# Reviewing a minibinder for an N-acetyltransferase domain

The target is an N-acetyltransferase domain-containing protein from Hyphomicrobiales.

Target sequence: MIASSPRLIFEAMETRHAPHFYALNNDPQVMQYFPSTLDHAATDAFIARVMAHRAAHGFGLETVFLADTGAFAGFICLLTADFAAPFTPAVEIGWRLMPQVWGRGLAPEGARAALAFGFGELGLEEIVSFTAKSNIASIRVMQKIGMHHRPEDDFDHPALAAGDRLRRHVLYRMRAADFENFSHINET

Starting minibinder, 67 residues: MSRESLTPEERKRLRREHPELYEELMRFTPFSPRELKEDMTAEEILEEAKRVVTDIKAKLRKNGFDV

The predicted pose of the binder on its target:
Amino acid sequence: MIASSPRLIFEAMETRHAPHFYALNNDPQVMQYFPSTLDHAATDAFIARVMAHRAAHGFGLETVFLADTGAFAGFICLLTADFAAPFTPAVEIGWRLMPQVWGRGLAPEGARAALAFGFGELGLEEIVSFTAKSNIASIRVMQKIGMHHRPEDDFDHPALAAGDRLRRHVLYRMRAADFENFSHINET
Amino acid sequence: MSRESLTPEERKRLRREHPELYEELMRFTPFSPRELKEDMTAEEILEEAKRVVTDIKAKLRKNGFDV
Repeated sequence: MIASSPRLIFEAMETRHAPHFYALNNDPQVMQYFPSTLDHAATDAFIARVMAHRAAHGFGLETVFLADTGAFAGFICLLTADFAAPFTPAVEIGWRLMPQVWGRGLAPEGARAALAFGFGELGLEEIVSFTAKSNIASIRVMQKIGMHHRPEDDFDHPALAAGDRLRRHVLYRMRAADFENFSHINET
Repeated sequence: MSRESLTPEERKRLRREHPELYEELMRFTPFSPRELKEDMTAEEILEEAKRVVTDIKAKLRKNGFDV
């Protein structure tokens, strides 16, 4: 489990969280960099896939609440990715937050907690993040948490058709050694 | 619960000593990237996952991992 951050509480996602994910995944602003929003059946399938991932790997997607109010904030995740690309299989870090909490530095805060868990408790050697090249907000989060980008790592997502506006992706990486160096610069 | 996670040393050992099994574990993803829509119901997804997870964990146990 990801350790609590100053403003965020993490819970392993489970079926009782479904109403929160119905709202999150049906919001067009939230889902603008995915092919579509999700209805209830698609969200139920998403929850089942998250539960399957945790059953197999012992980690996955964590439901996020604000520590001060208990309000649902979204999710932070570490998930395996195995589509056809030179860097897969890989563990990706991802986030999806409610619009009500955007602009407060909560995605970087939660993502740093997830990186600490992945490199520490799980002993992962590398964590990646990728998104549509147009998703500037998520790219800024990747930069703020110390992940690195090389232009030669840009790729076309194989699940998206040629010419799709979302097809071109950037890839950010962080190795365990990079995370240790990043943390030591800010501490003794 | 989190006892089902490999320790850092176990993950390193698995990667070093059983690279094909490590690859099999890492390639298991119940997600279709960018495609969150599927023919399968939630119930069907969970049933398929049980079969795959049981098989992977049996292989890990045979190779000395406490899962």

The site spans the target's helix from Asp44 to His57, the strand around Thr80, and the regions around Pro89 and Glu125. The binder lay across it with three helices and a long loop following the second.

All structures and binding changes here come from computation, not measurement. Each mutant was made from the best design so far and compared with it, and only improvements were carried forward.

## F28K

In the binder's loop, Phe28 rested against target Ala56, and its backbone hydrogen-bonded to His57 and Thr80. The lysine mutant was predicted to bind worse. The pose shifted, and Lys28 met Pro89 instead, without those bonds. The ring probably helped hold the backbone in register.

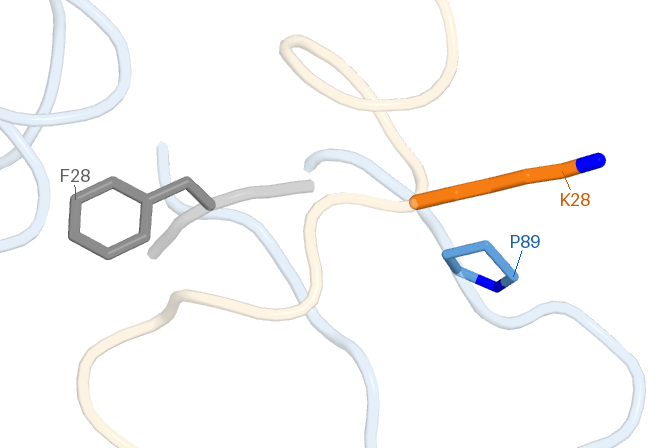
F28K near target Pro89, with the old binder overlaid on the new pose, the old side chain gray, the new one orange and target residues blue. The close-ups each come from a single predicted structure, whose polar contacts are dashed; a bond that most other predictions lack is treated as absent in the text.

## E38L and A49I

Binder Glu38, in the loop, only grazed target Arg49, while binder Ala49, in helix 3, sat against target Ala52. Together, the mutations were computed to be unfavorable. Leu38 made no lasting contact, and Ile49 still touched Ala52. Extra bulk may have crowded the helices, though either mutation could be responsible.

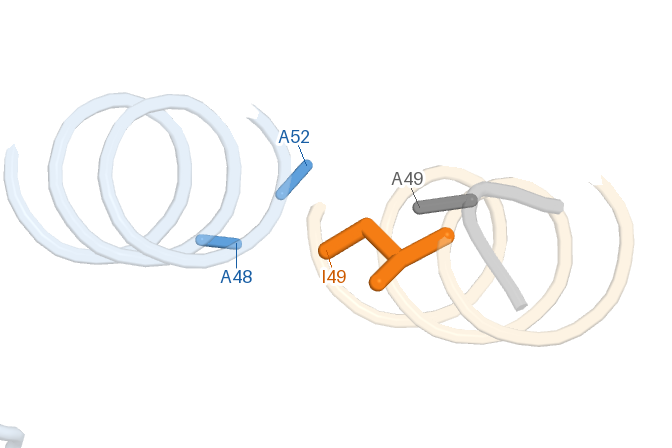
A49I with target Ala48 and Ala52.

## T29V and L36Y

In the binder's loop, Thr29 hydrogen-bonded to target Thr80 and touched Asp82, while Leu36 brushed target Ala42 and Phe46. This pair was expected to reduce affinity. Val29 kept only Asp82, and Tyr36 skimmed target Arg49. Losing the threonine hydroxyl is a plausible cause, but it was not tested alone.

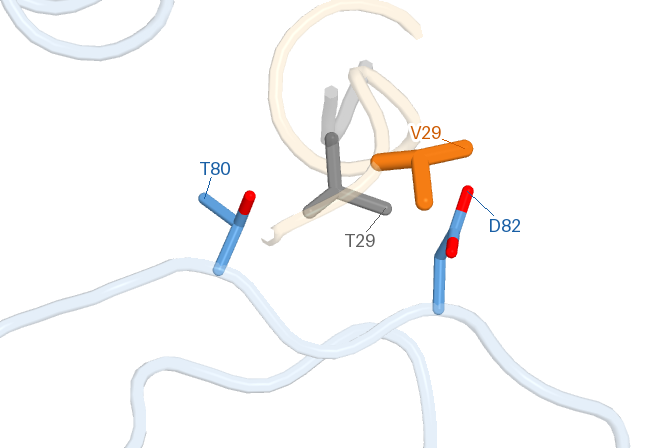
T29V with target Thr80 and Asp82.

## R34L and I45A

Binder loop residue Arg34 hydrogen-bonded to the target's Tyr33 backbone and touched Phe34, His157 and Leu160. Ile45, in helix 3, nestled against target Ala45, Ala48 and Arg49. Predicted binding was worse with both replaced. Leu34 retained only His157, and binder Ala45 hardly reached Arg49, so either loss could have mattered.

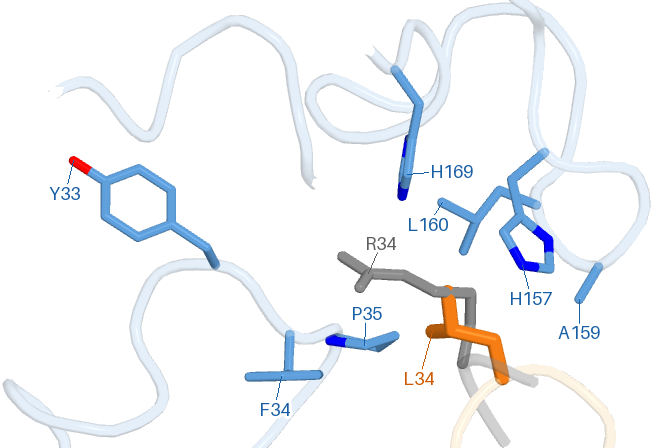
R34L with target residues including Tyr33, Phe34, His157 and Leu160.

## K37L

Lys37, in the binder's loop, had no persistent target contact. Leucine here was computed to be strongly unfavorable. It made no contact either, but binder Pro30 lost target Ala52, and binder Phe31 lost Arg49 and Val50. A hydrophobic side chain may have altered how the loop sat.

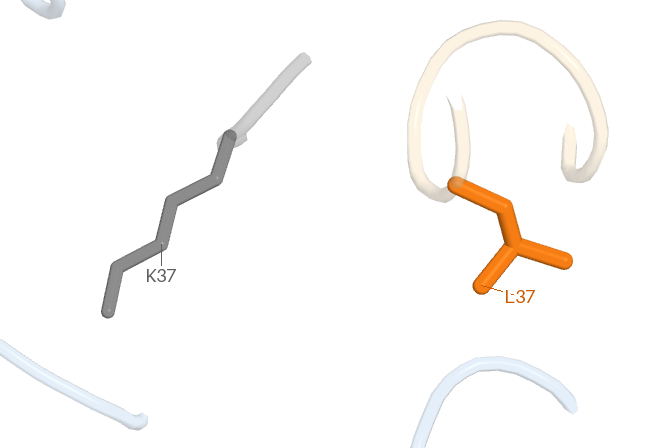
K37L, with the old binder overlaid on the new pose and no target residue near enough to draw.

## R15K

Arg15, in binder helix 1, lay against target Glu125 and formed a salt bridge with it. Lysine was expected to enhance affinity, and this mutant became the best design so far. Lys15 preserved the bridge without the packing; the contacts do not explain the gain.

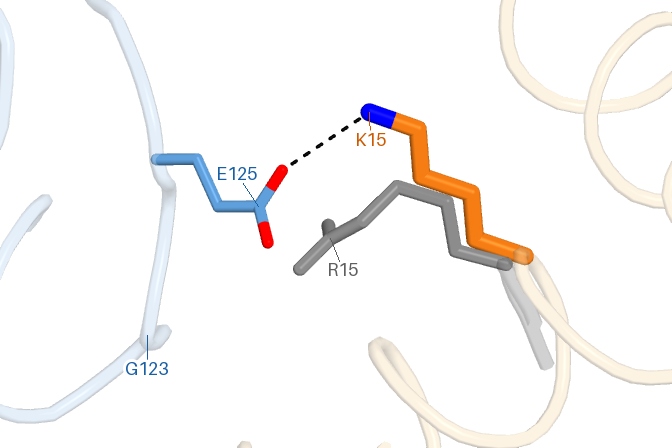
R15K with target Gly123 and Glu125.

## E35W

Binder loop residue Glu35 did not consistently reach the target. The tryptophan mutant was predicted to bind better, and E35W was kept alongside R15K. Trp35 settled onto target Ala52, while binder Pro30 lost that contact. The broad ring probably covered the small nonpolar patch well.

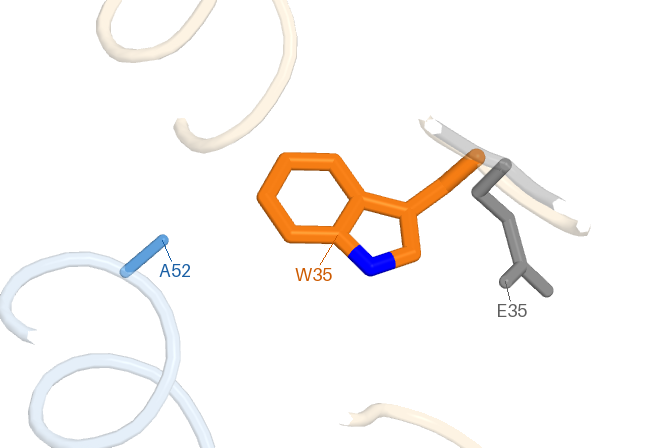
E35W with target Ala52.

## R27F and F31K

Arg27, ending binder helix 2, leaned on target Asp82 and Pro89, and loop residue Phe31 on target Phe46 and Arg49. The double mutation was expected to reduce affinity sharply. Phe27 kept the same neighbors, whereas Lys31 disengaged. Losing the ring at 31 or the positive charge beside Asp82 could each have hurt.

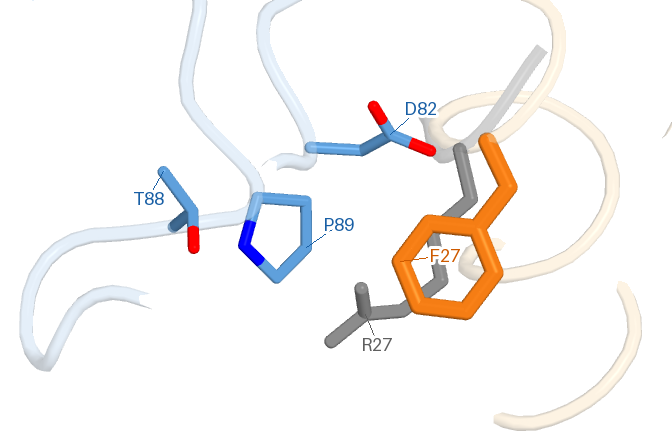
R27F with target Asp82, Thr88 and Pro89.

## F31Y and T54E

Binder Phe31 still contacted target Phe46 and Arg49, while Thr54, in helix 3, had no regular partner. The combination was computed to be favorable, and both mutations were carried forward. Tyr31 lay against target Leu79 and Glu92 and hydrogen-bonded to the latter; Glu54 stayed off the interface. The added hydroxyl is an attractive explanation, although its effect was not separated from T54E.

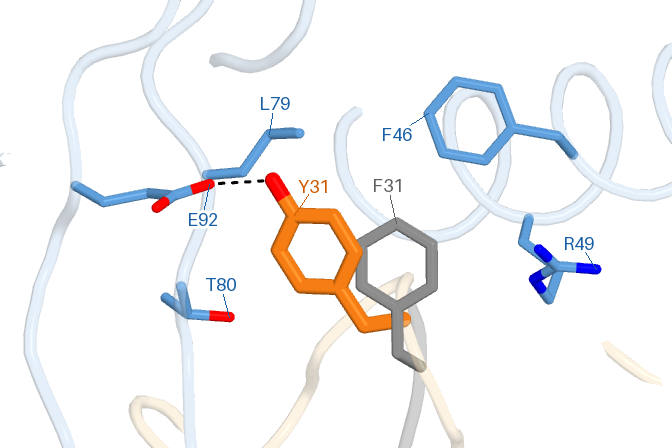
F31Y with target Phe46, Arg49, Leu79, Thr80 and Glu92.

## L46P

Leu46, in binder helix 3, covered target Ala48 and Met51. With proline, the design was predicted to bind far worse. Pro46 held neither contact, and since proline lacks a backbone NH, it probably also disturbed the helix.

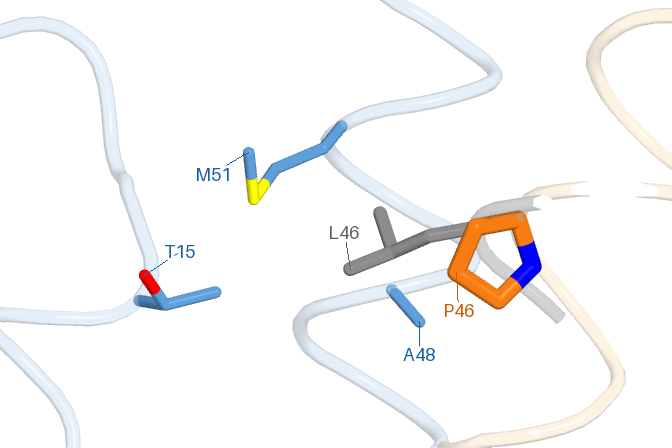
L46P with target Thr15, Ala48 and Met51.

## P30G

The binder's loop residue Pro30 fitted among target Arg49, Val50, His53 and Leu79, with a backbone hydrogen bond to Arg49. Glycine was computed to be unfavorable. The bond survived but the packing vanished, suggesting that the ring filled this hollow and perhaps stiffened the loop.

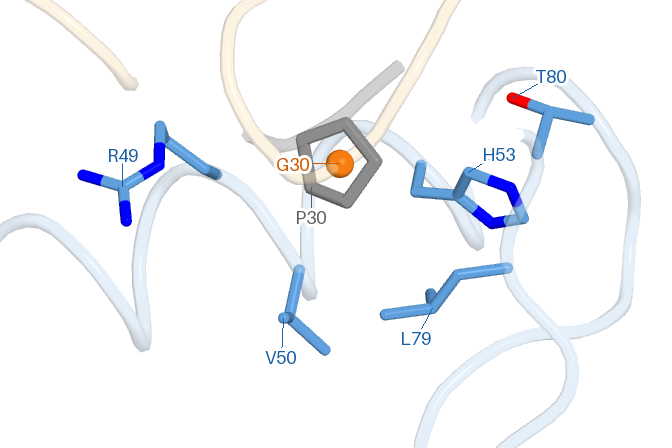
P30G with target Arg49, Val50, His53, Leu79 and Thr80.

## S5D

Ser5, just before binder helix 1, touched target Gly58. Aspartate was expected to reduce affinity. Asp5 still met Gly58, but binder Glu4 lost its backbone bond to that residue, and helix 1 lost contacts with target Glu121 and Leu124. A negative charge may fit poorly near this acidic stretch.

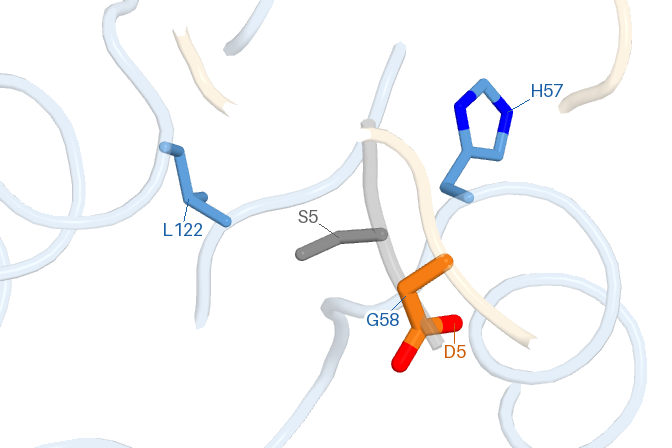
S5D with target His57, Gly58 and Leu122.

## I45A

Binder Ile45, lying against target Ala45, Ala48 and Arg49, was now mutated alone. Much worse binding was predicted. The alanine made no stable contact, and neighboring Leu46 lost target Ala48 and Met51. Isoleucine apparently anchored this end of helix 3, so its removal may also have hurt the earlier mutant with R34L.

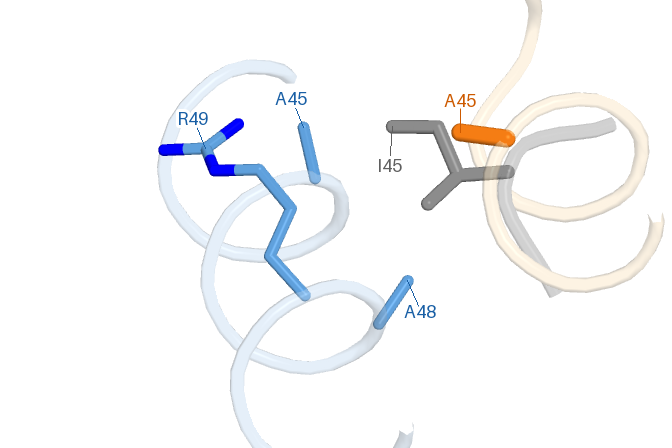
I45A with target Ala45, Ala48 and Arg49.

## A49Y

Binder Ala49 faced target Ala52 from helix 3. Tyrosine was computed to be highly unfavorable, even though it kept Ala52 and also reached target Arg49. Together with the mutant containing A49I, this suggests that the position has little room for bulk.

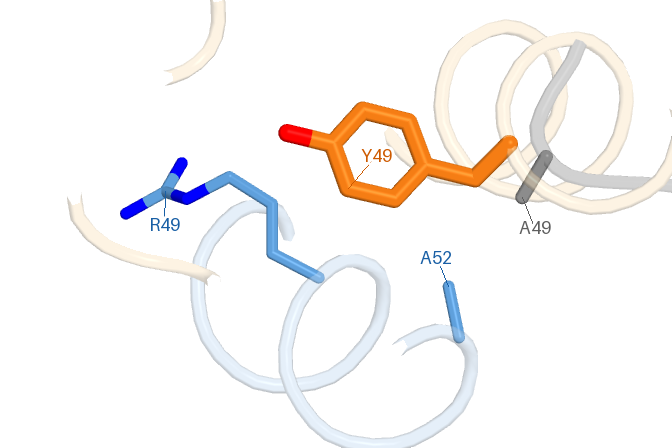
A49Y with target Arg49 and Ala52.

## Y31K

Binder Tyr31 contacted target Leu79 and hydrogen-bonded to Glu92. For lysine, a large reduction in affinity was expected. Lys31 formed a salt bridge with Glu92 but lost Leu79. As with the mutant containing F31K, charge seemed a poor substitute for an aromatic ring.

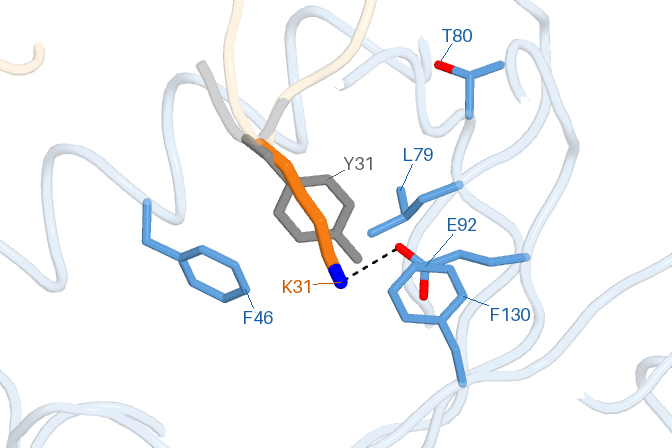
Y31K with target Phe46, Leu79, Thr80, Glu92 and Phe130.

## What the predictions favor at this site

The best design overall carried R15K, F31Y, E35W and T54E. It was predicted to bind far better than the start, with a confidently modelled interface.

Final sequence: MSRESLTPEERKRLKREHPELYEELMRFTPYSPRWLKEDMTAEEILEEAKRVVEDIKAKLRKNGFDV

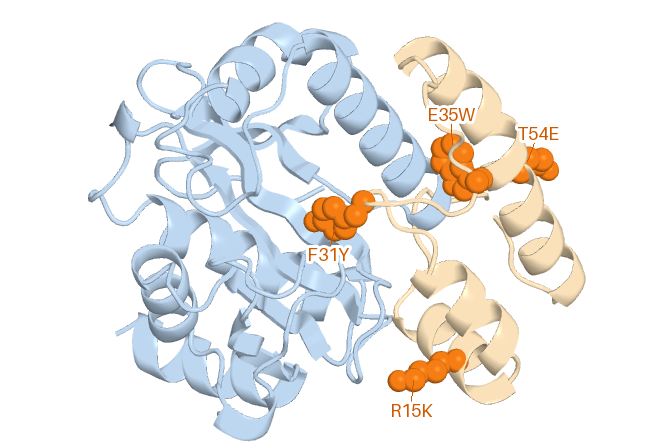
The final complex, with the target pale blue, the binder pale orange and side chains that differ from the start as orange spheres.

The predictions favor a binder loop rich in rings: Phe28 against target Ala52, His53 and Ala56, Pro30 beside Val50, and Trp35 over Ala52. Position 31 suits an aromatic residue, probably tyrosine, which reached both Leu79 and Glu92. Thr29's hydrogen bond to target Thr80 and Arg27 and Arg34 beside Asp82 seem worth retaining, though these positions were changed only in double mutants.

In helix 3, the predictions favor hydrophobic Ile45 and Leu46 around target Ala48, with a small residue at binder position 49. In helix 1, they prefer lysine at 15, opposite target Glu125.

They argue against lysine at binder positions 28 or 31, glycine at 30, alanine at 45, proline at 46, bulk at 49, aspartate at 5, and leucine at 37, even though that last position lies off the interface.